The target was RelE, the toxin of a bacterial toxin–antitoxin addiction module. Its binding site lay mainly along two neighbouring helices, with an adjacent strand and loops, and combined a nonpolar patch with several lysines and a glutamate.

Target sequence: MYRIKFYEDTKGRCPLAEFLGKCGIKVEAKFMKLLKILAYEGPNLKRPYADILSDGIRELRVSFGSGQYRGLYFFFHKDSIIVTHGFMKKTDAVPQGEIARALRCKMDFESRFVRGEIRI

Starting design, a 70-residue minibinder with three helices: QSAAEEFEAILDEAASLLEEEPEGGDDDDEDDEKFFKEIIRRFQNKYGMSEEEAEKYFRKLFYSFLKGRQ

Modelled complex:
Amino acid sequence: MYRIKFYEDTKGRCPLAEFLGKCGIKVEAKFMKLLKILAYEGPNLKRPYADILSDGIRELRVSFGSGQYRGLYFFFHKDSIIVTHGFMKKTDAVPQGEIARALRCKMDFESRFVRGEIRI
Amino acid sequence: QSAAEEFEAILDEAASLLEEEPEGGDDDDEDDEKFFKEIIRRFQNKYGMSEEEAEKYFRKLFYSFLKGRQ
Repeated sequence: MYRIKFYEDTKGRCPLAEFLGKCGIKVEAKFMKLLKILAYEGPNLKRPYADILSDGIRELRVSFGSGQYRGLYFFFHKDSIIVTHGFMKKTDAVPQGEIARALRCKMDFESRFVRGEIRI
Repeated sequence: QSAAEEFEAILDEAASLLEEEPEGGDDDDEDDEKFFKEIIRRFQNKYGMSEEEAEKYFRKLFYSFLKGRQ
């Protein structure tokens, strides 16, 4: 079973929390349900619930009502999943800008971990 | 028991009552509604709160979970 961790920037802000605060309580609950499934399934979680994007970035796929939501994540060490941020998908493909954002979060997380500023 | 542990226990209980869908992309909105309502009902019953109070408490625990679990 994997540990789910949420990326925080250097000021302690959590992008996923900020995003979900705009989505409403039922979407928050749906995300939690899928995050617990992700923790259990780990790398085995597949379409339609998750998929591999690029450069170690994966997507958690959350549908609620007419909305299509995504949480991007990466694996770290052997037992951690780091969720970088969330967004509402408006097109068929994940925008390259969202993948680039997740990569920036990953680089920041890994850098701060090496410097001893993050514990896992 | 900490608030975060209590929150996770309630989620696990609610999820177990709704049981065993393949984690499909075509989730029925009715099933998602039942999951959410069961969470809220369990908060109401455990703490004797109104539905509105239970929703506020759920959000408090959820954001604590996002920020403080790690």

All structures and binding effects here were predicted rather than measured, and may be mistaken. A script chose the mutations and made each mutant from the parent sequence, meaning the best design up to that point. Mutations always refer to the binder.

D29E+F58E changed Asp29, which hydrogen-bonded to the backbone of target Gly65, and Phe58, which lay against target Ile25 and Ala29. Computed binding went down sharply, and the mutant could not be placed reliably on the target. A carboxylate on that nonpolar surface was a likely cost, though the two mutations were not separated.

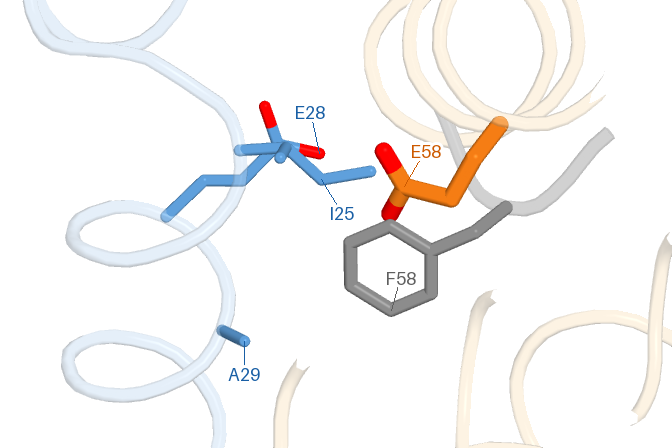
F58E near target Ile25, Glu28 and Ala29, with the old side chain in gray, the new one in orange and target residues in blue. These views use one predicted model apiece and draw its polar contacts as dashes; the text goes by what most predictions agree on, which may be fewer bonds.

Y63F removed the hydroxyl from Tyr63 in helix 3, which touched target Ala17 and Glu28 and hydrogen-bonded to Glu28 and the Gly21 backbone. The modelled interface improved, and this mutant became the parent sequence. Phe63 rested against Ala17, Gly21 and Glu28. The old hydrogen bonds may not have repaid the cost of taking the hydroxyl out of water.

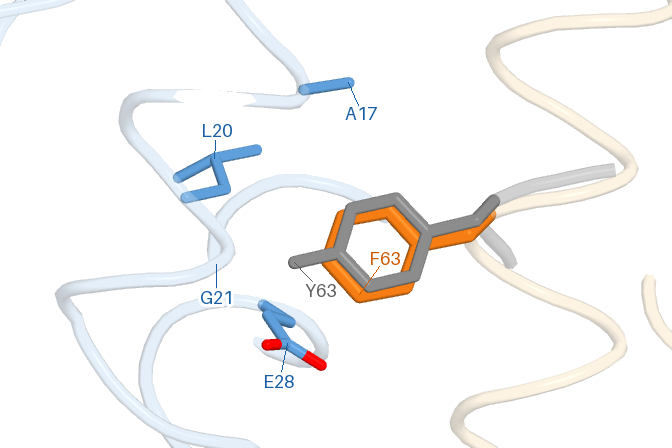
Y63F beside target Ala17, Leu20, Gly21 and Glu28.

L11F+L66F enlarged two leucines: Leu11 touched target Met32 and Lys36, and Leu66 touched target Phe6 and Ala17. The modelled interaction got weaker. Phe11 added target Lys33, while Phe66 traded Ala17 for Met32 and Leu35, and binder Phe65 lost its contact with Phe6. The larger rings may have disturbed an already close fit.

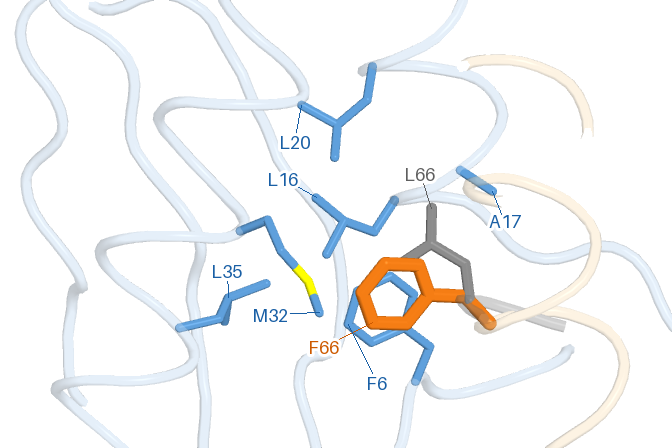
L66F among target Phe6, Ala17, Met32 and Leu35.

F63H+L66Y put polar rings in place of Phe63, which met target Ala17, Gly21 and Glu28, and Leu66, which met target Phe6 and Ala17. The modelled interface deteriorated severely, leaving no dependable bound structure. Burying polar groups on this largely nonpolar patch was probably unfavourable, but either mutation could have been responsible.

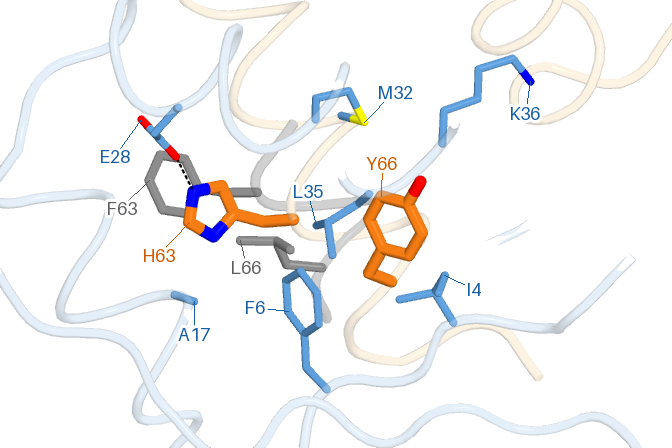
F63H+L66Y with target Phe6, Ala17, Glu28 and Met32.

D28S replaced Asp28, a helix 2 residue with no lasting contact with the target. Computed binding stayed about level, and the parent sequence was kept. Ser28 did not engage the target either, which suggested that this charge mattered little.

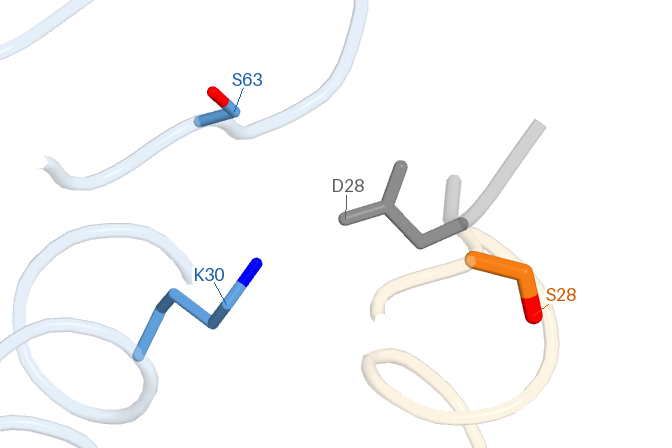
D28S near target Lys30 and Ser63.

F7Y+D29N altered Phe7, which leaned on target Met32, and Asp29, the partner of the target Gly65 backbone. Computed binding went down. Tyr7 held no consistent contact, and Asn29 only grazed Gly65. Losing either the nonpolar contact or the hydrogen bond could have accounted for the decline.

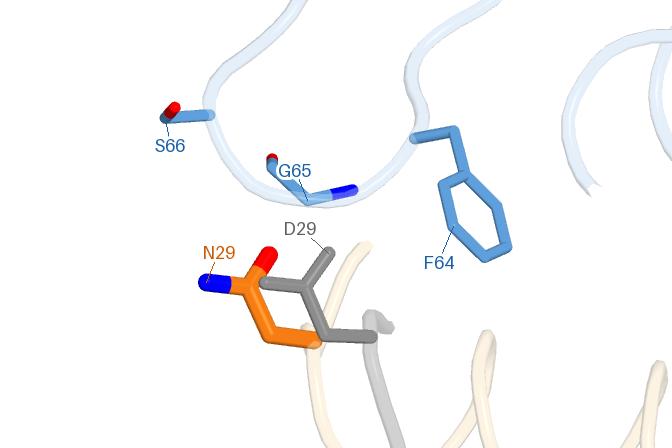
D29N beside target Phe64, Gly65 and Ser66.

F62K+F65W changed two helix 3 rings: Phe62 sat against target Leu20, Glu28 and Met32, and Phe65 against target Phe6 and Met32. The result was a weaker modelled interaction. Trp65 kept the same partners, whereas Lys62 formed a salt bridge with Glu28 and left Leu20 and Met32. Binder Arg59 and Arg69 gained hydrogen bonds to the target backbone, but these apparently did not offset the cost, perhaps that of a charge beside nonpolar residues.

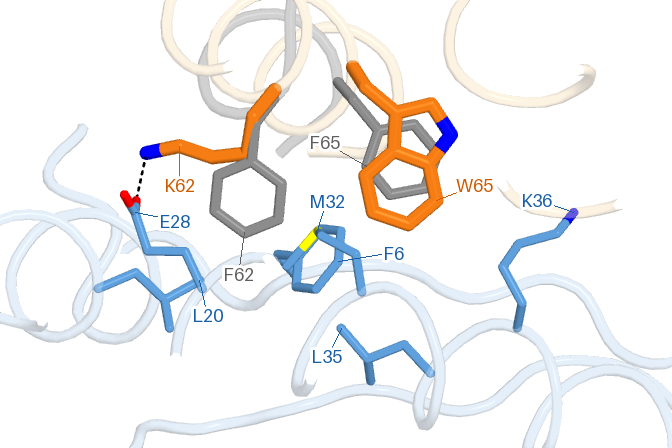
F62K+F65W with target Phe6, Leu20, Glu28 and Met32.

F35P put proline into helix 2, where Phe35 covered target Ala29 and Lys33. The modelled interface deteriorated. Pro35 touched both residues and Lys30, but the binder shifted, gaining some contacts while losing others, including the salt bridge from its Glu8 to target Lys36. Proline cannot donate a backbone hydrogen bond and may have distorted the helix.

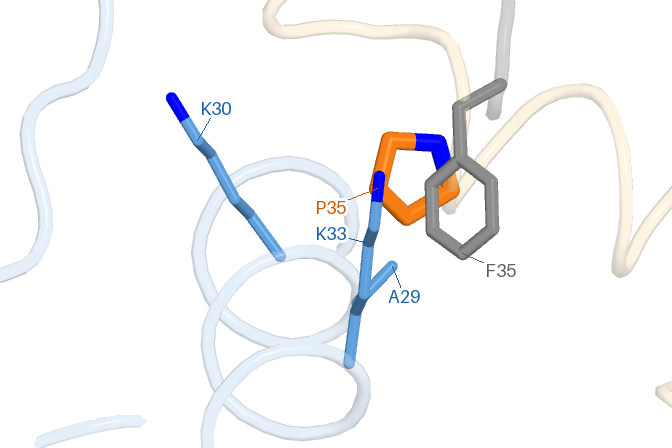
F35P next to target Ala29, Lys30 and Lys33.

F62R exchanged the ring lying on target Leu20, Glu28 and Met32 for arginine. Computed binding fell. Arg62 paired with Glu28 but touched neither Leu20 nor Met32. As with lysine, the salt bridge seemed too little compensation for bringing a long, charged side chain into this spot.

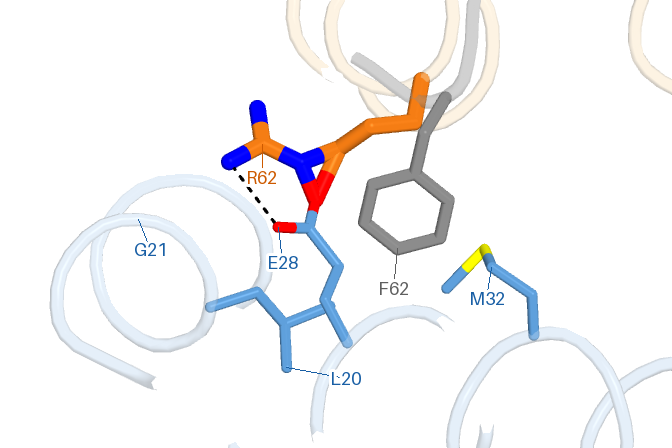
F62R near target Leu20, Gly21, Glu28 and Met32.

E55T shortened Glu55, a helix 3 residue resting on target Ile25. The modelled interaction became weaker. Thr55 still touched Ile25, so the contacts did not explain the result, although threonine's lower preference for helices may have contributed.

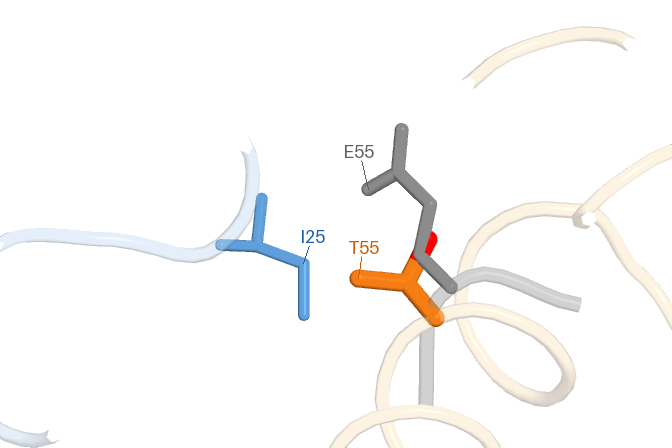
E55T beside target Ile25.

F63I+R69Y replaced Phe63, in contact with target Ala17, Gly21 and Glu28, and Arg69, a tail residue lying on target Phe6. Computed binding went down. Ile63 only brushed Ala17, Tyr69 found no stable partner, and binder Arg59 came away from target Ile25. Isoleucine plausibly lacked the reach of the ring, though its effect was not isolated.

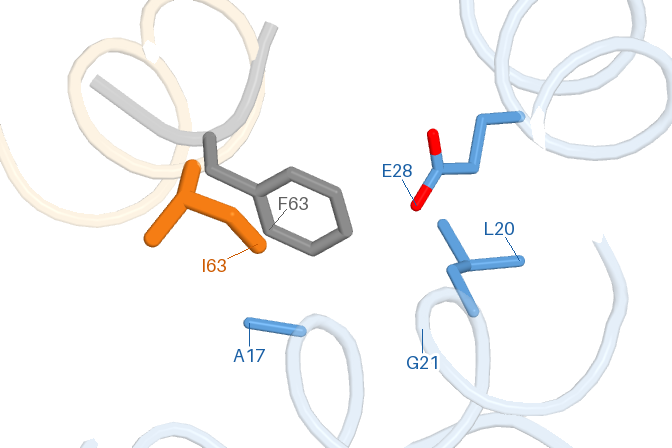
F63I with target Ala17, Leu20, Gly21 and Glu28.

F58H+F62L changed rings on successive turns of helix 3, Phe58 over target Ile25 and Ala29, and Phe62 over target Leu20, Glu28 and Met32. The modelled interaction got much weaker, and no trustworthy binding geometry emerged. Both mutants with a polar residue at position 58 had now fared this way, hinting at a need for a nonpolar one, although each carried a second mutation.

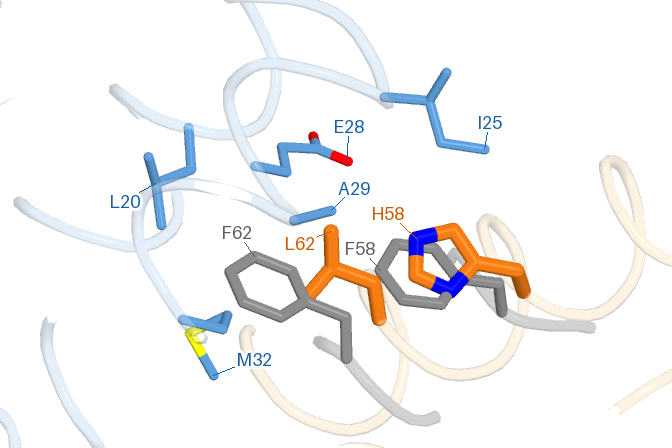
F58H+F62L among target Leu20, Ile25, Glu28, Ala29 and Met32.

D12Q neutralised Asp12 in helix 1, which formed a salt bridge with target Lys36. The modelled interface deteriorated. Gln12 scarcely reached the lysine, and binder Glu8 lost its own salt bridge to it. The two acids, a helical turn apart, probably held Lys36 together.

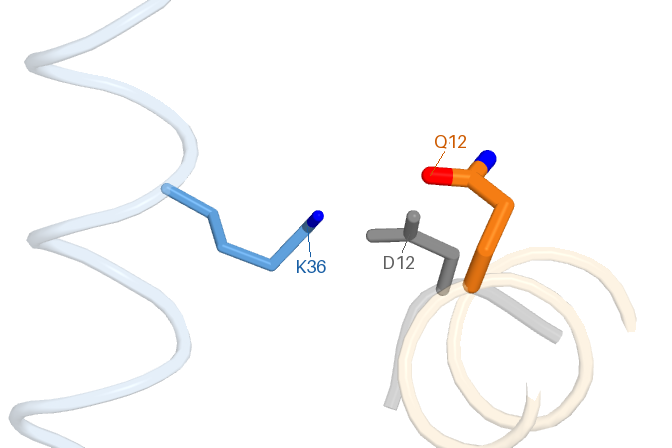
D12Q beside target Lys36.

D32E added one methylene to Asp32, which lay against target Lys30 and Phe64 and made a salt bridge with that lysine. Computed binding dropped steeply, and the binder's position became uncertain. Since the charge was unchanged, the likely issue was fit, with too little room for a longer acid.

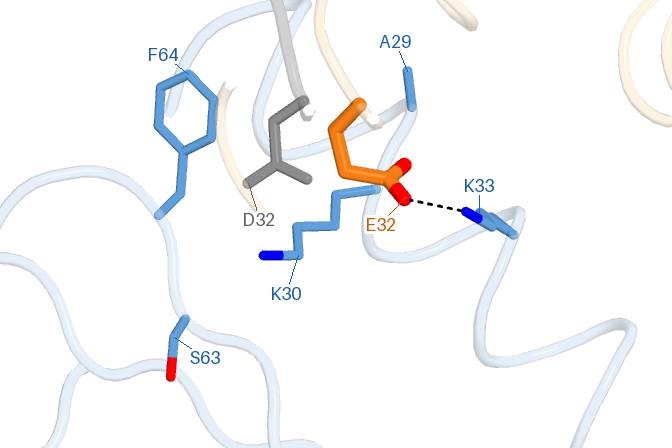
D32E near target Lys30, Lys33 and Phe64.

R69E reversed the charge of Arg69, the tail residue touching target Phe6. The modelled interaction was essentially unchanged, and the mutation was not carried forward. Glu69 made no persistent contact, while binder Lys67 picked up target Cys14. The arginine's contact thus appeared dispensable.

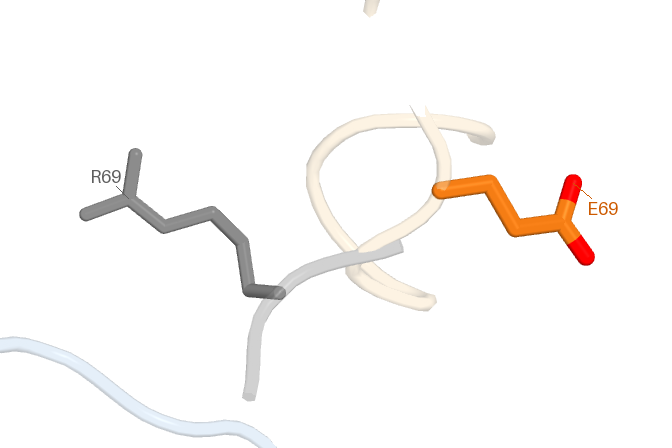
R69E with the old binder laid onto the new pose and no target residue close enough to draw.

R59Q replaced Arg59, which ran along target Ile25 and formed a salt bridge with target Glu28. Computed binding held roughly steady, so the parent sequence remained. Gln59 touched both residues and hydrogen-bonded to Glu28, suggesting that a neutral donor could stand in for the charge.

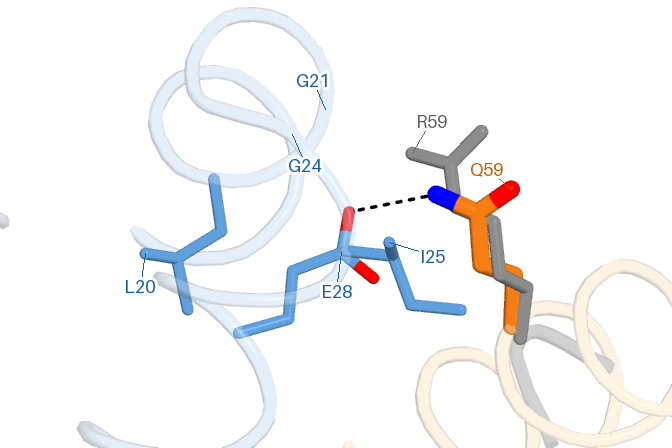
R59Q with target Leu20, Gly21, Ile25 and Glu28.

F62K, this time alone, removed the ring that met target Leu20, Glu28 and Met32. The modelled interface deteriorated. Lys62 formed a salt bridge with Glu28 and still touched Met32, while binder Phe63 lost its contacts with target Ala17, Gly21 and Glu28. Lysine was therefore unfavourable even without F65W, probably because its charge was costly to bury.

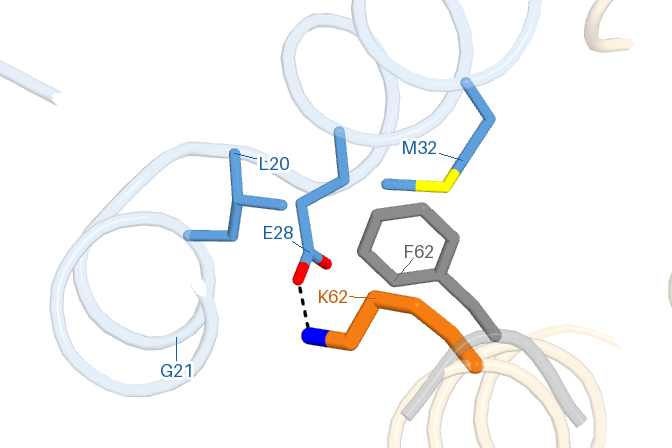
F62K beside target Leu20, Gly21, Glu28 and Met32.

R59I put a branched hydrocarbon in place of the arginine that spanned target Ile25 and Glu28. The modelled interaction became far weaker, with no credible arrangement of the complex. Unlike arginine and glutamine, isoleucine has no side-chain donor, so it may have covered Glu28 without offering a polar partner.

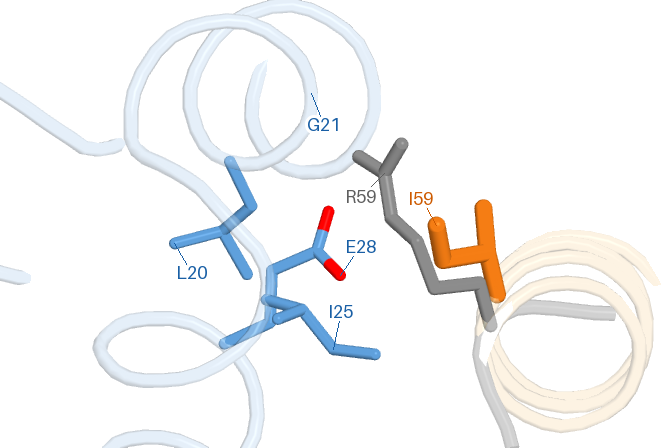
R59I near target Leu20, Gly21, Ile25 and Glu28.

A15L+F62A enlarged Ala15 in helix 1, which had no regular target contact, and trimmed Phe62, which lay on target Leu20, Glu28 and Met32. Computed binding went up greatly, and the mutant became the parent sequence. Leu15 reached target Ile37, while Ala62 only skimmed Glu28 and Met32. Binder Leu18 and Asp32 gained contacts with target Lys33, as did binder Phe36 with target Ala29. Binder Phe63 lost Gly21 and Glu28, as it had with lysine or arginine at position 62, so that loss alone was unlikely to explain those declines. Leucine may have extended the nonpolar interface while alanine let the helices settle without burying a charge, but neither mutation was tested alone.

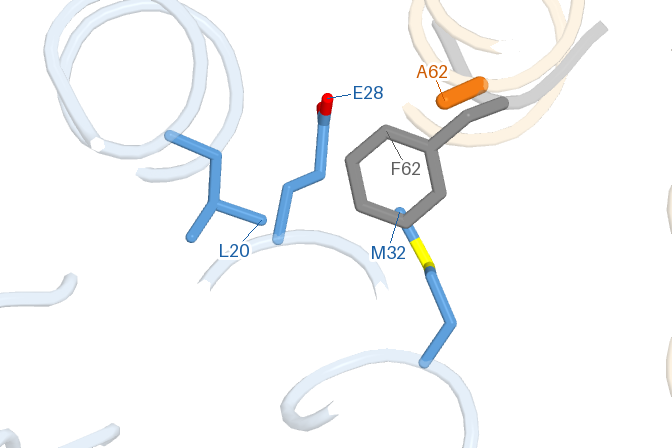
F62A with target Leu20, Glu28 and Met32.

The best design overall carried A15L+F62A+Y63F. Its interface was predicted with confidence, and its computed binding was far above that of the starting design.

Final sequence: QSAAEEFEAILDEALSLLEEEPEGGDDDDEDDEKFFKEIIRRFQNKYGMSEEEAEKYFRKLAFSFLKGRQ

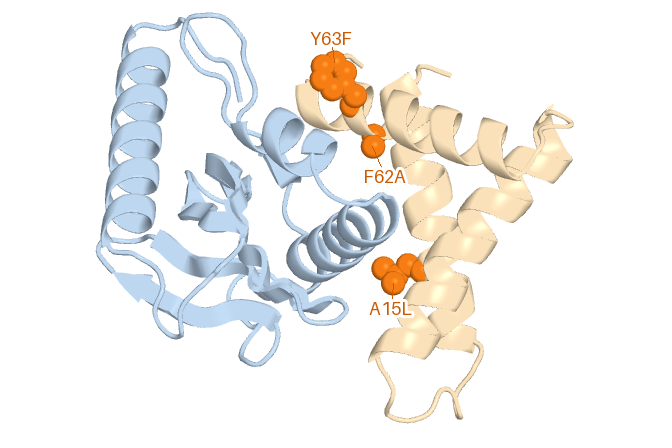
The final complex, with the target in pale blue, the binder in pale orange and the side chains changed by A15L+F62A+Y63F as orange spheres.

Taken together, the predictions favoured broad nonpolar coverage of this target. Binder Phe35, Phe36 and Phe58 covered the area around target Ile25 and Ala29, while binder Phe7, Leu11 and Leu15 followed the target helix from Met32 to Ile37. Binder Phe63, Phe65 and Leu66 occupied the patch formed by target Phe6, Ala17 and Met32, with phenylalanine preferred to tyrosine at position 63. Position 62 did not need a ring, since alanine served well there in combination with Leu15.

Around this core, the predictions favoured acids facing the target's lysines: binder Glu8 and Asp12 at Lys36, Glu33 at Lys26, and the short Asp32 at Lys30 and Lys33. Position 59 suited a flexible hydrogen-bond donor, arginine or glutamine, for target Glu28. The changes to avoid were a positive charge at 62, isoleucine at 59, a longer acid at 32, loss of the acid at 12, proline at 35 and threonine at 55. Polar residues at 58 and aromatic rings at 66 also looked unfavourable, though only on the evidence of double mutants.